Interviewer: The target is ubiquitin-conjugating enzyme E2 2, with this sequence: MSTPARRRLMRDFKRMKEDAPPGVSASPLPDNVMVWNAMIIGPADTPYEDGTFRLLLEFDEEYPNKPPHVKFLSEMFHPNVYANGEICLDILQNRWTPTYDVASILTSIQSLFNDPNPASPANVEAATLFKDHKSQYVKRVKETVEKSWEDDMDDMDDDDDDDDDDDDDEAD

The starting minibinder is: GLPEAIAKYRYLYKVRADIFLASMAYEESGSEEAARELRRVIAEEEEARRRVREAWREVIEERRAQ

The two are predicted to dock like this:
């Protein structure tokens, strides 16, 4: 039987499929609408530009009355992202309203790349460099951008477990 | 290059959305038609992943040449 949370997530899915905001993508796991993989492309004119940062969204049956749990799977260097990938963002906490959906959650997170909030640091080193040592901050961020591309290669290469031992590449 | 790699990665997510829909349709009906569609989009996702890997290899090789 479909639940209210699952019906809402199907509406969110339709929006993401038909009218996703620029620079974000997301889809449920094939067999579980309560867990989504997502990707945010780093915005132009930021140190994050063109990074392919992966996220995991986990919902429960109280959605949309309660926010999902959201974390980055990619390694991040950002004032508002904890070392474990969790995100310090008010709409995921005390400013949540049921009108937020997957699309608006992802665009809100993407906005943090343009406008880090150093007054609420989840990562003190990143916040300090952002405020006081911008060139070092940019260097550290660009290292994570390159790592996001390498992670995509490694993650996708796991389907053949070894470069040449797989049966053939036609099965991929 | 880099723009092409990103476009291929965005397409990969479009195919993954199709897999979710096909999986749900097969779960509801169990029909042979739904099973064939699910297999077709799974194969498409595997090909899309391969194209993304190729595009990222090109980007990384270009950056090493710098």
């Amino acid at each position: 039987m479909s639940t209210p949370a699952r019906r809402r997530l199907m509406r969110d899915f339709k929006r993401m499929k038909e009218d996703a905001p620029p620079g974000v993508s997301a889809s449920p796991l094939p067999d579980n609408v309560m867990v989504w993989n997502a990707m945010i492309i780093g915005p132009a004119d930021t140190p994050y530009e063109d990074g392919t940062f992966r996220l995991l969204l986990e919902f429960d049956e109280e959605y949309p009355n309660k926010p999902p749990h959201v974390k980055f799977l990619s390694e991040m260097f950002h004032p508002n992202v904890y070392a474990n990938g969790e995100i310090c963002l008010d709409i995921l906490q005390n400013r949540w309203t049921p009108t937020y959906d997957v699309a608006s959650i992802l665009t809100s997170i993407q906005s943090l790349f343009n406008d880090p909030n150093p007054a609420s640091p989840a990562n003190v080193e990143a916040a300090t460099l952002f405020k006081d040592h911008k060139s070092q901050y940019v260097k550290r961020v660009k290292e994570t951008v390159e790592k996001s591309w390498e992670d995509d290669m490694d993650d996708m290469d796991d389907d053949d477990d070894d470069d040449d031992d797989d049966d053939d590449d036609e099965a991929d | 290059g880099l723009p092409e790699a990103i476009a291929k990665y965005r397409y990969l997510y479009k195919v993954r959305a199709d897999i979710f829909l096909a999986s749900m349709a097969y779960e509801e009906s169990g029909s042979e038609e739904a099973a064939r569609e699910l297999r077709r989009v799974i194969a498409e996702e595997e090909e899309a992943r391969r194209r993304v890997r190729e595009a990222w290899r090109e980007v990384i090789e270009e950056r090493r040449a710098q």

All structures and binding effects here are computed predictions, untested by experiment.

How does histidine in place of the binder's Phe20 look for binding?

Designer: Very poor; predicted binding deteriorates sharply. Phe20, on the first helix, nestles among the target's Met10, Phe13, Pro28, Pro30 and Val33. With histidine, no reliable binding arrangement emerges, probably because a polar ring suits this greasy pocket badly. Phe20 stays.

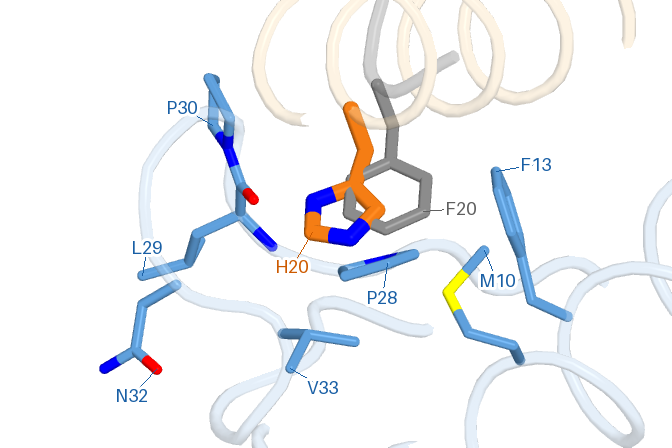
Histidine (orange) in place of Phe20 (gray), with target residues in blue, including Met10, Phe13, Pro28, Pro30 and Val33. These views use one predicted model apiece and draw its polar contacts as dashes; only those that persist from model to model count as bonds in the text.

Interviewer: Would you expect tyrosine in place of Arg57 to destabilise the complex?

Designer: No, predicted stability stays about the same. Arg57, on the second helix, rests against the target's Met153, which tyrosine only grazes. That contact seems to matter little, and the mutation is left out.

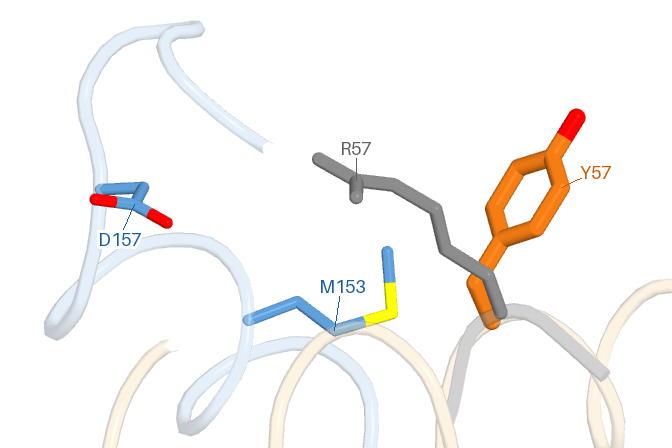
Tyrosine in place of Arg57, with target Met153 and Asp157.

Interviewer: I only have budget for mutants that improve binding. Does leucine in place of Arg63 qualify?

Designer: It doesn't; predicted binding is flat. Either side chain lies against the target's Trp149 from the end of the second helix. Elsewhere, binder Ser23 gains contact with target Pro30 and binder Arg64 pairs with target Glu150, while binder Tyr9 loses target Met156. Arg63 stays.

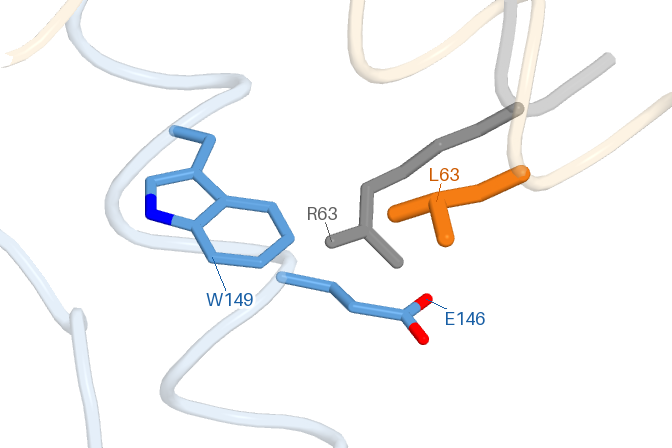
Leucine in place of Arg63, with target Glu146 and Trp149.

Interviewer: Is binding preserved with arginine in place of Tyr13?

Designer: No, it's predicted to be greatly reduced. Tyr13, on the first helix, lies across the target's strands at Ser25, Ala26, Asn37, Ala38 and Met39. The mutant has no convincing docked position, which suggests that a flexible, charged chain cannot replace a flat ring on this uncharged patch. Tyr13 stays.

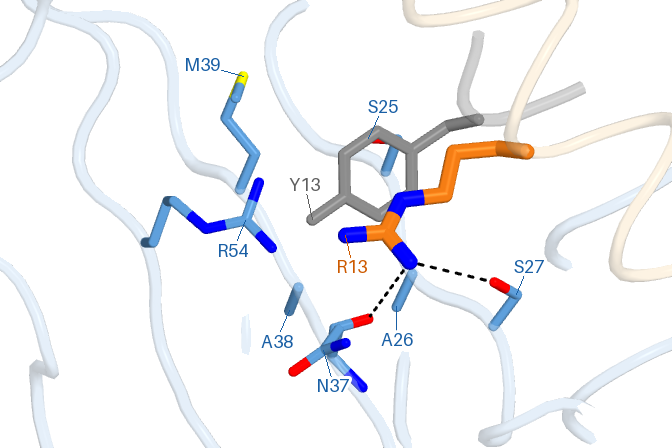
Arginine in place of Tyr13, with target Ser25, Ala26, Asn37, Ala38 and Met39.

Interviewer: Rate glycine in place of Arg57 for its effect on binding.

Designer: Neutral, by the prediction. Glycine gives up most of the contact with target Met153, while binder Trp56 gains a hydrogen bond to target Asp152. As with tyrosine, the side chain here appears dispensable. The starting sequence remains the best design so far.

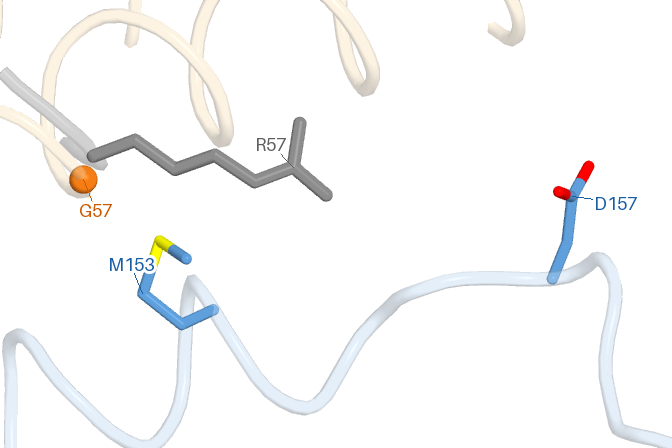
Glycine in place of Arg57, with target Met153 and Asp157.

Interviewer: Is the mutant with methionine in place of Glu46 worth synthesizing for tighter binding?

Designer: Probably not; modelled binding looks unchanged. Neither residue at this second-helix position keeps in touch with the target. Binder Ala17 and Trp56 gain hydrogen bonds to target Ser27 and Asp152 respectively, and binder Tyr9 loses target Met156, with no net benefit. Glu46 stays.

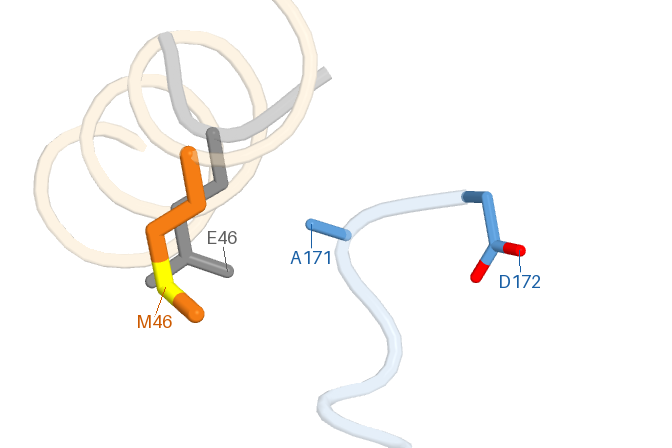
Methionine in place of Glu46, with target Ala171 and Asp172.

Interviewer: How does methionine in place of Arg16 look?

Designer: Promising: predicted binding improves. This first-helix position keeps its backbone hydrogen bond to target Ser27, but the binder shifts. Its Tyr13 now hydrogen-bonds to the backbone of target Ala38, its Ala17 makes a backbone hydrogen bond with Ser27, and its Ser23 settles against target Pro30. Binder Tyr9 and Val52 let go of target Met156. A smaller, uncharged side chain may let the helix sit more snugly against the strands. This becomes the best design so far.

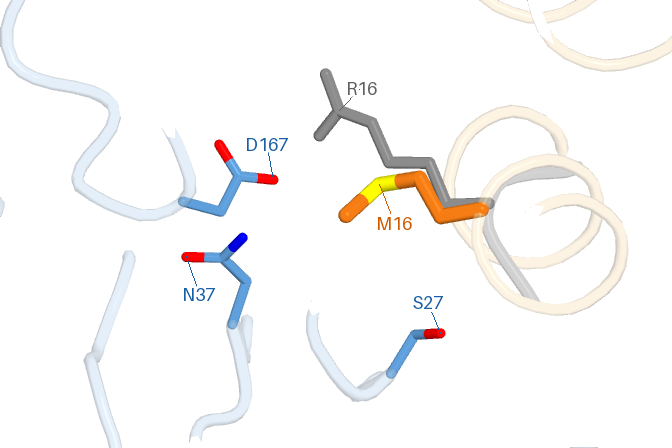
Methionine in place of Arg16, with target Ser27, Asn37 and Asp167.

Interviewer: On that background, would you expect phenylalanine in place of Leu21 to destabilise the complex?

Designer: Yes, the prediction is strong destabilisation. Leu21, on the first helix, touches the target's Phe13 and Lys17; phenylalanine keeps only Phe13. Binder Tyr13 loses its hydrogen bond to target Ala38, and binder Ser23 loses its hold on target Pro30, though binder Arg53 gains target Met156. The bulkier ring may lever the helix out of position. Leu21 stays.

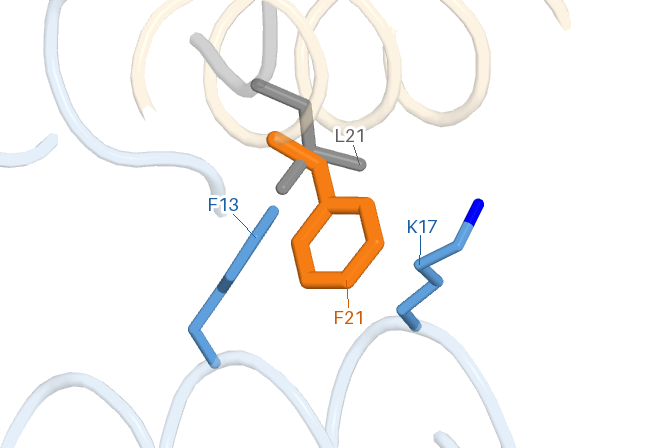
Phenylalanine in place of Leu21, with target Phe13 and Lys17.

Interviewer: Does glutamate in place of Asp18 earn a share of my budget?

Designer: It doesn't; computed binding is flat. Both acids form a salt bridge from the first helix to the target's Lys17, so the extra length seems to add nothing. Asp18 stays.

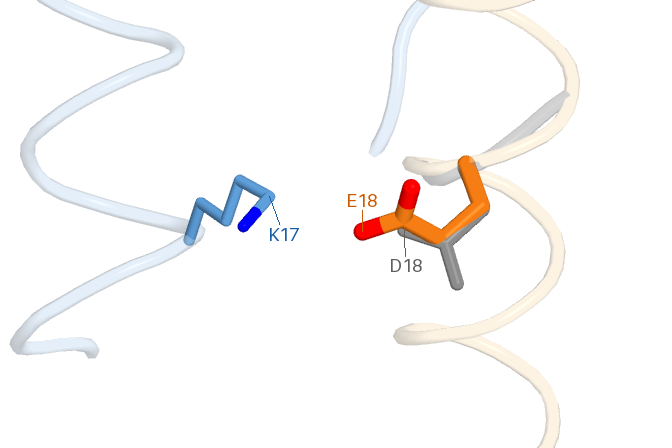
Glutamate in place of Asp18, with target Lys17.

Interviewer: Is binding preserved with leucine in place of Ile19 and arginine in place of Glu27?

Designer: Preserved and improved, in the prediction. Both sit on the first helix. Leu19 leans on target Pro30, as isoleucine does. Glu27 has no lasting target contact, whereas Arg27 hydrogen-bonds to the backbone of Pro30 and lies against target Asp31. A positive charge plausibly suits that acidic neighbour, but neither mutation appears alone, so the credit belongs to the pair. Both join Met16 in the best design so far.

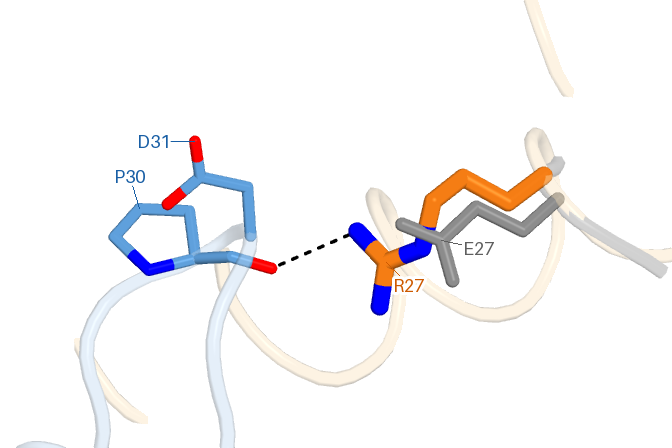
Arginine in place of Glu27, with target Pro30 and Asp31.

Interviewer: Rate histidine in place of Phe20 on this updated binder.

Designer: Very harmful, by the prediction. Here histidine does sit in the pocket, touching the target's Phe13, Pro28, Pro30 and Val33 and hydrogen-bonding to the backbone of Leu29 and Pro30, but it loses Met10. Those bonds apparently cannot repay the cost of burying a polar ring and giving up hydrophobic contact. Phe20 stays.

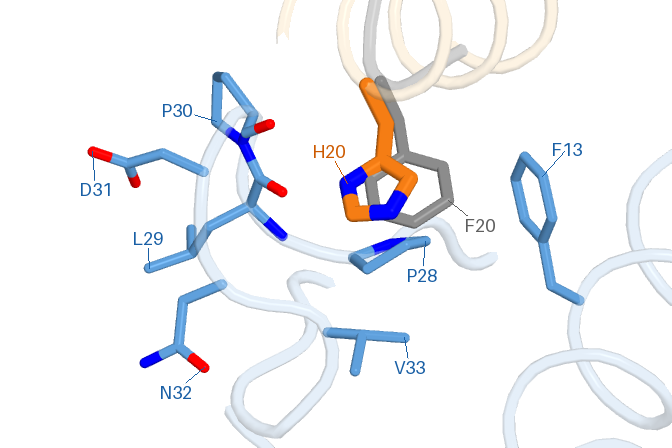
Histidine in place of Phe20, with target Phe13, Pro28, Leu29, Pro30 and Val33.

Interviewer: Is a mutant with arginine in place of Tyr13 and valine in place of Phe20 worth synthesizing?

Designer: No, it's expected to bind far worse. It removes both the ring covering the target's strands and the ring filling the pocket by target Phe13, and no dependable complex emerges. The mutations cannot be separated here, although arginine at position 13 is very damaging by itself in the starting design. Neither is kept.

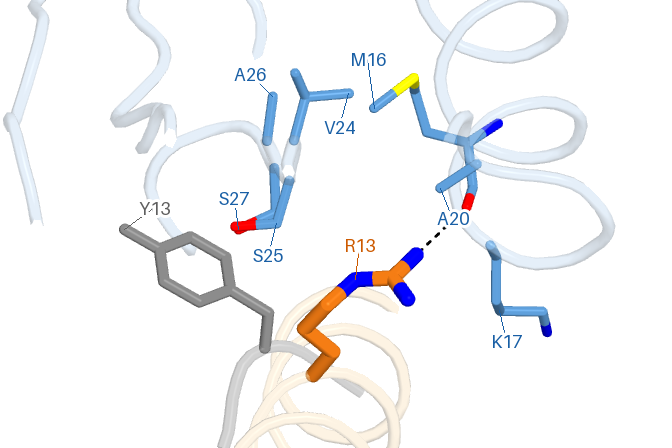
Arginine in place of Tyr13, with target residues including Val24, Ser25, Ala26 and Ser27.

Interviewer: How do alanine in place of Tyr13 and histidine in place of Arg53 look together?

Designer: Poor; predicted binding deteriorates. Alanine merely brushes target Ser25, giving up tyrosine's broad coverage and hydrogen bond, and binder Met16 and Ala17 lose their backbone bonds with target Ser27. On the second helix, His53 keeps arginine's contact with target Met153, adding Met156 and a hydrogen bond to Asp157. The missing tyrosine is a plausible cause, though this pair doesn't isolate it. Both mutations are dropped.

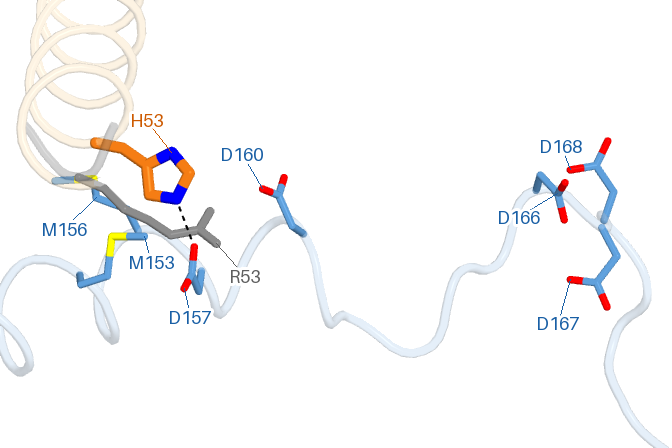
Histidine in place of Arg53, with target residues including Met153, Met156 and Asp157.

Interviewer: Would you expect phenylalanine in place of Trp56 to destabilise the complex?

Designer: No, the complex is predicted to be stabilised. Trp56, on the second helix, sits against the target's Thr52 and Trp149. Phenylalanine keeps both and adds Asp152, so the smaller ring may fit better between the target's strand and helix. It is carried into the best design so far.

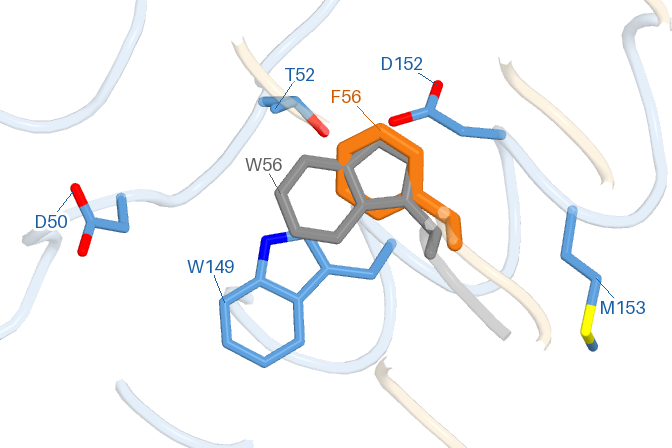
Phenylalanine in place of Trp56, with target Thr52, Trp149 and Asp152.

Interviewer: Does glutamate in place of Asp18, together with threonine in place of Arg50, qualify for my budget?

Designer: It doesn't; modelled binding is flat. Glu18 again maintains the salt bridge to target Lys17, and position 50, on the second helix, has no persistent target contact with either residue. Neither mutation is kept.

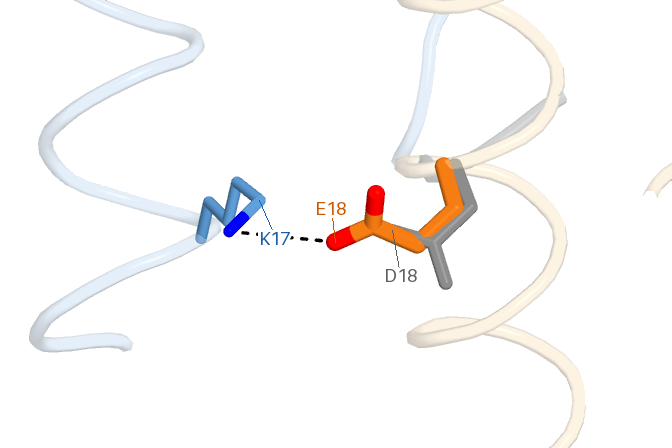
Glutamate in place of Asp18, with target Lys17.

Interviewer: Is binding preserved with tyrosine in place of Arg63?

Designer: Yes, predicted binding is essentially preserved. Tyrosine keeps the contact with target Trp149 and also reaches Glu146, without evident benefit. Arginine, leucine and tyrosine may each offer enough nonpolar surface for that tryptophan. Arg63 stays.

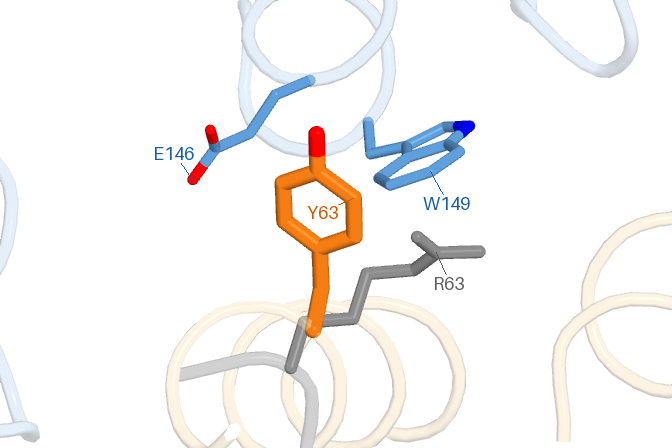
Tyrosine in place of Arg63, with target Glu146 and Trp149.

Interviewer: Rate lysine in place of Tyr9.

Designer: Neutral, as far as the prediction goes. Tyr9, on the first helix, touches the target's Met39, Thr52 and Asp152, and hydrogen-bonds to that aspartate. Lysine loses Thr52 but keeps the others and forms a salt bridge with Asp152, perhaps an even trade. Tyr9 stays.

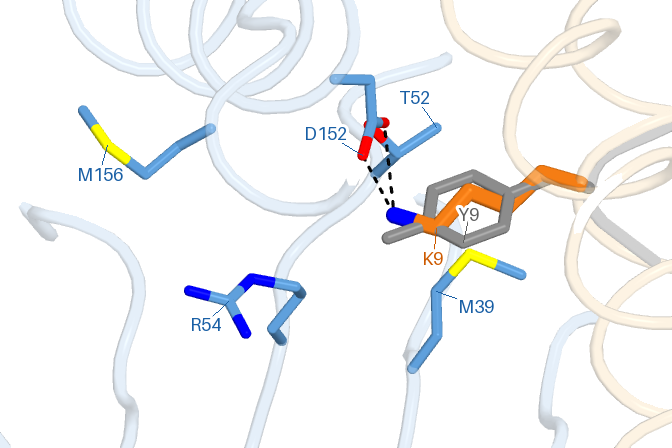
Lysine in place of Tyr9, with target Met39, Thr52 and Asp152.

Interviewer: Which design is best overall?

Designer: The one with methionine in place of Arg16, leucine in place of Ile19, arginine in place of Glu27 and phenylalanine in place of Trp56. It is predicted to bind far better than the start, and its interface is modelled with confidence.

Its sequence is: GLPEAIAKYRYLYKVMADLFLASMAYRESGSEEAARELRRVIAEEEEARRRVREAFREVIEERRAQ

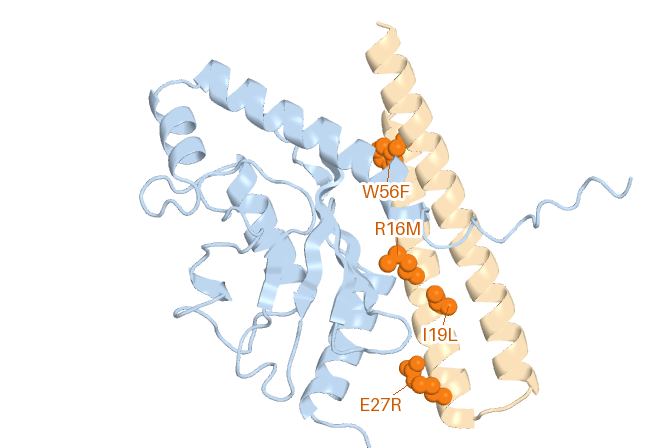
The whole final complex, with the target pale blue, the binder pale orange and the side chains that differ from the start as orange spheres.

Interviewer: What does this target want from a binder?

Designer: The predictions favor aromatic anchors on the binder's first helix: Tyr13 across the target's strands, and Phe20 in the hydrophobic pocket around target Met10, Phe13 and Pro30. Between them, they prefer methionine to arginine at binder position 16, which comes with added hydrogen bonds to the strands. Binder Leu19 and Arg27 are favored as a pair beside the target's Pro30 and Asp31. On the second helix, phenylalanine at 56 does better than tryptophan against target Thr52, Trp149 and Asp152.

Other binder positions look more forgiving. Position 9 accepts tyrosine or lysine opposite target Asp152, and 18 accepts either acid opposite target Lys17. The mutations at 46, 50, 57 and 63 make little difference.

In the binder, the predictions argue against a polar ring at 20, arginine or probably a tiny side chain at 13, and a bulky ring in place of Leu21. They favor keeping those nonpolar surfaces closely fitted, even over a substitute that offers extra hydrogen bonds.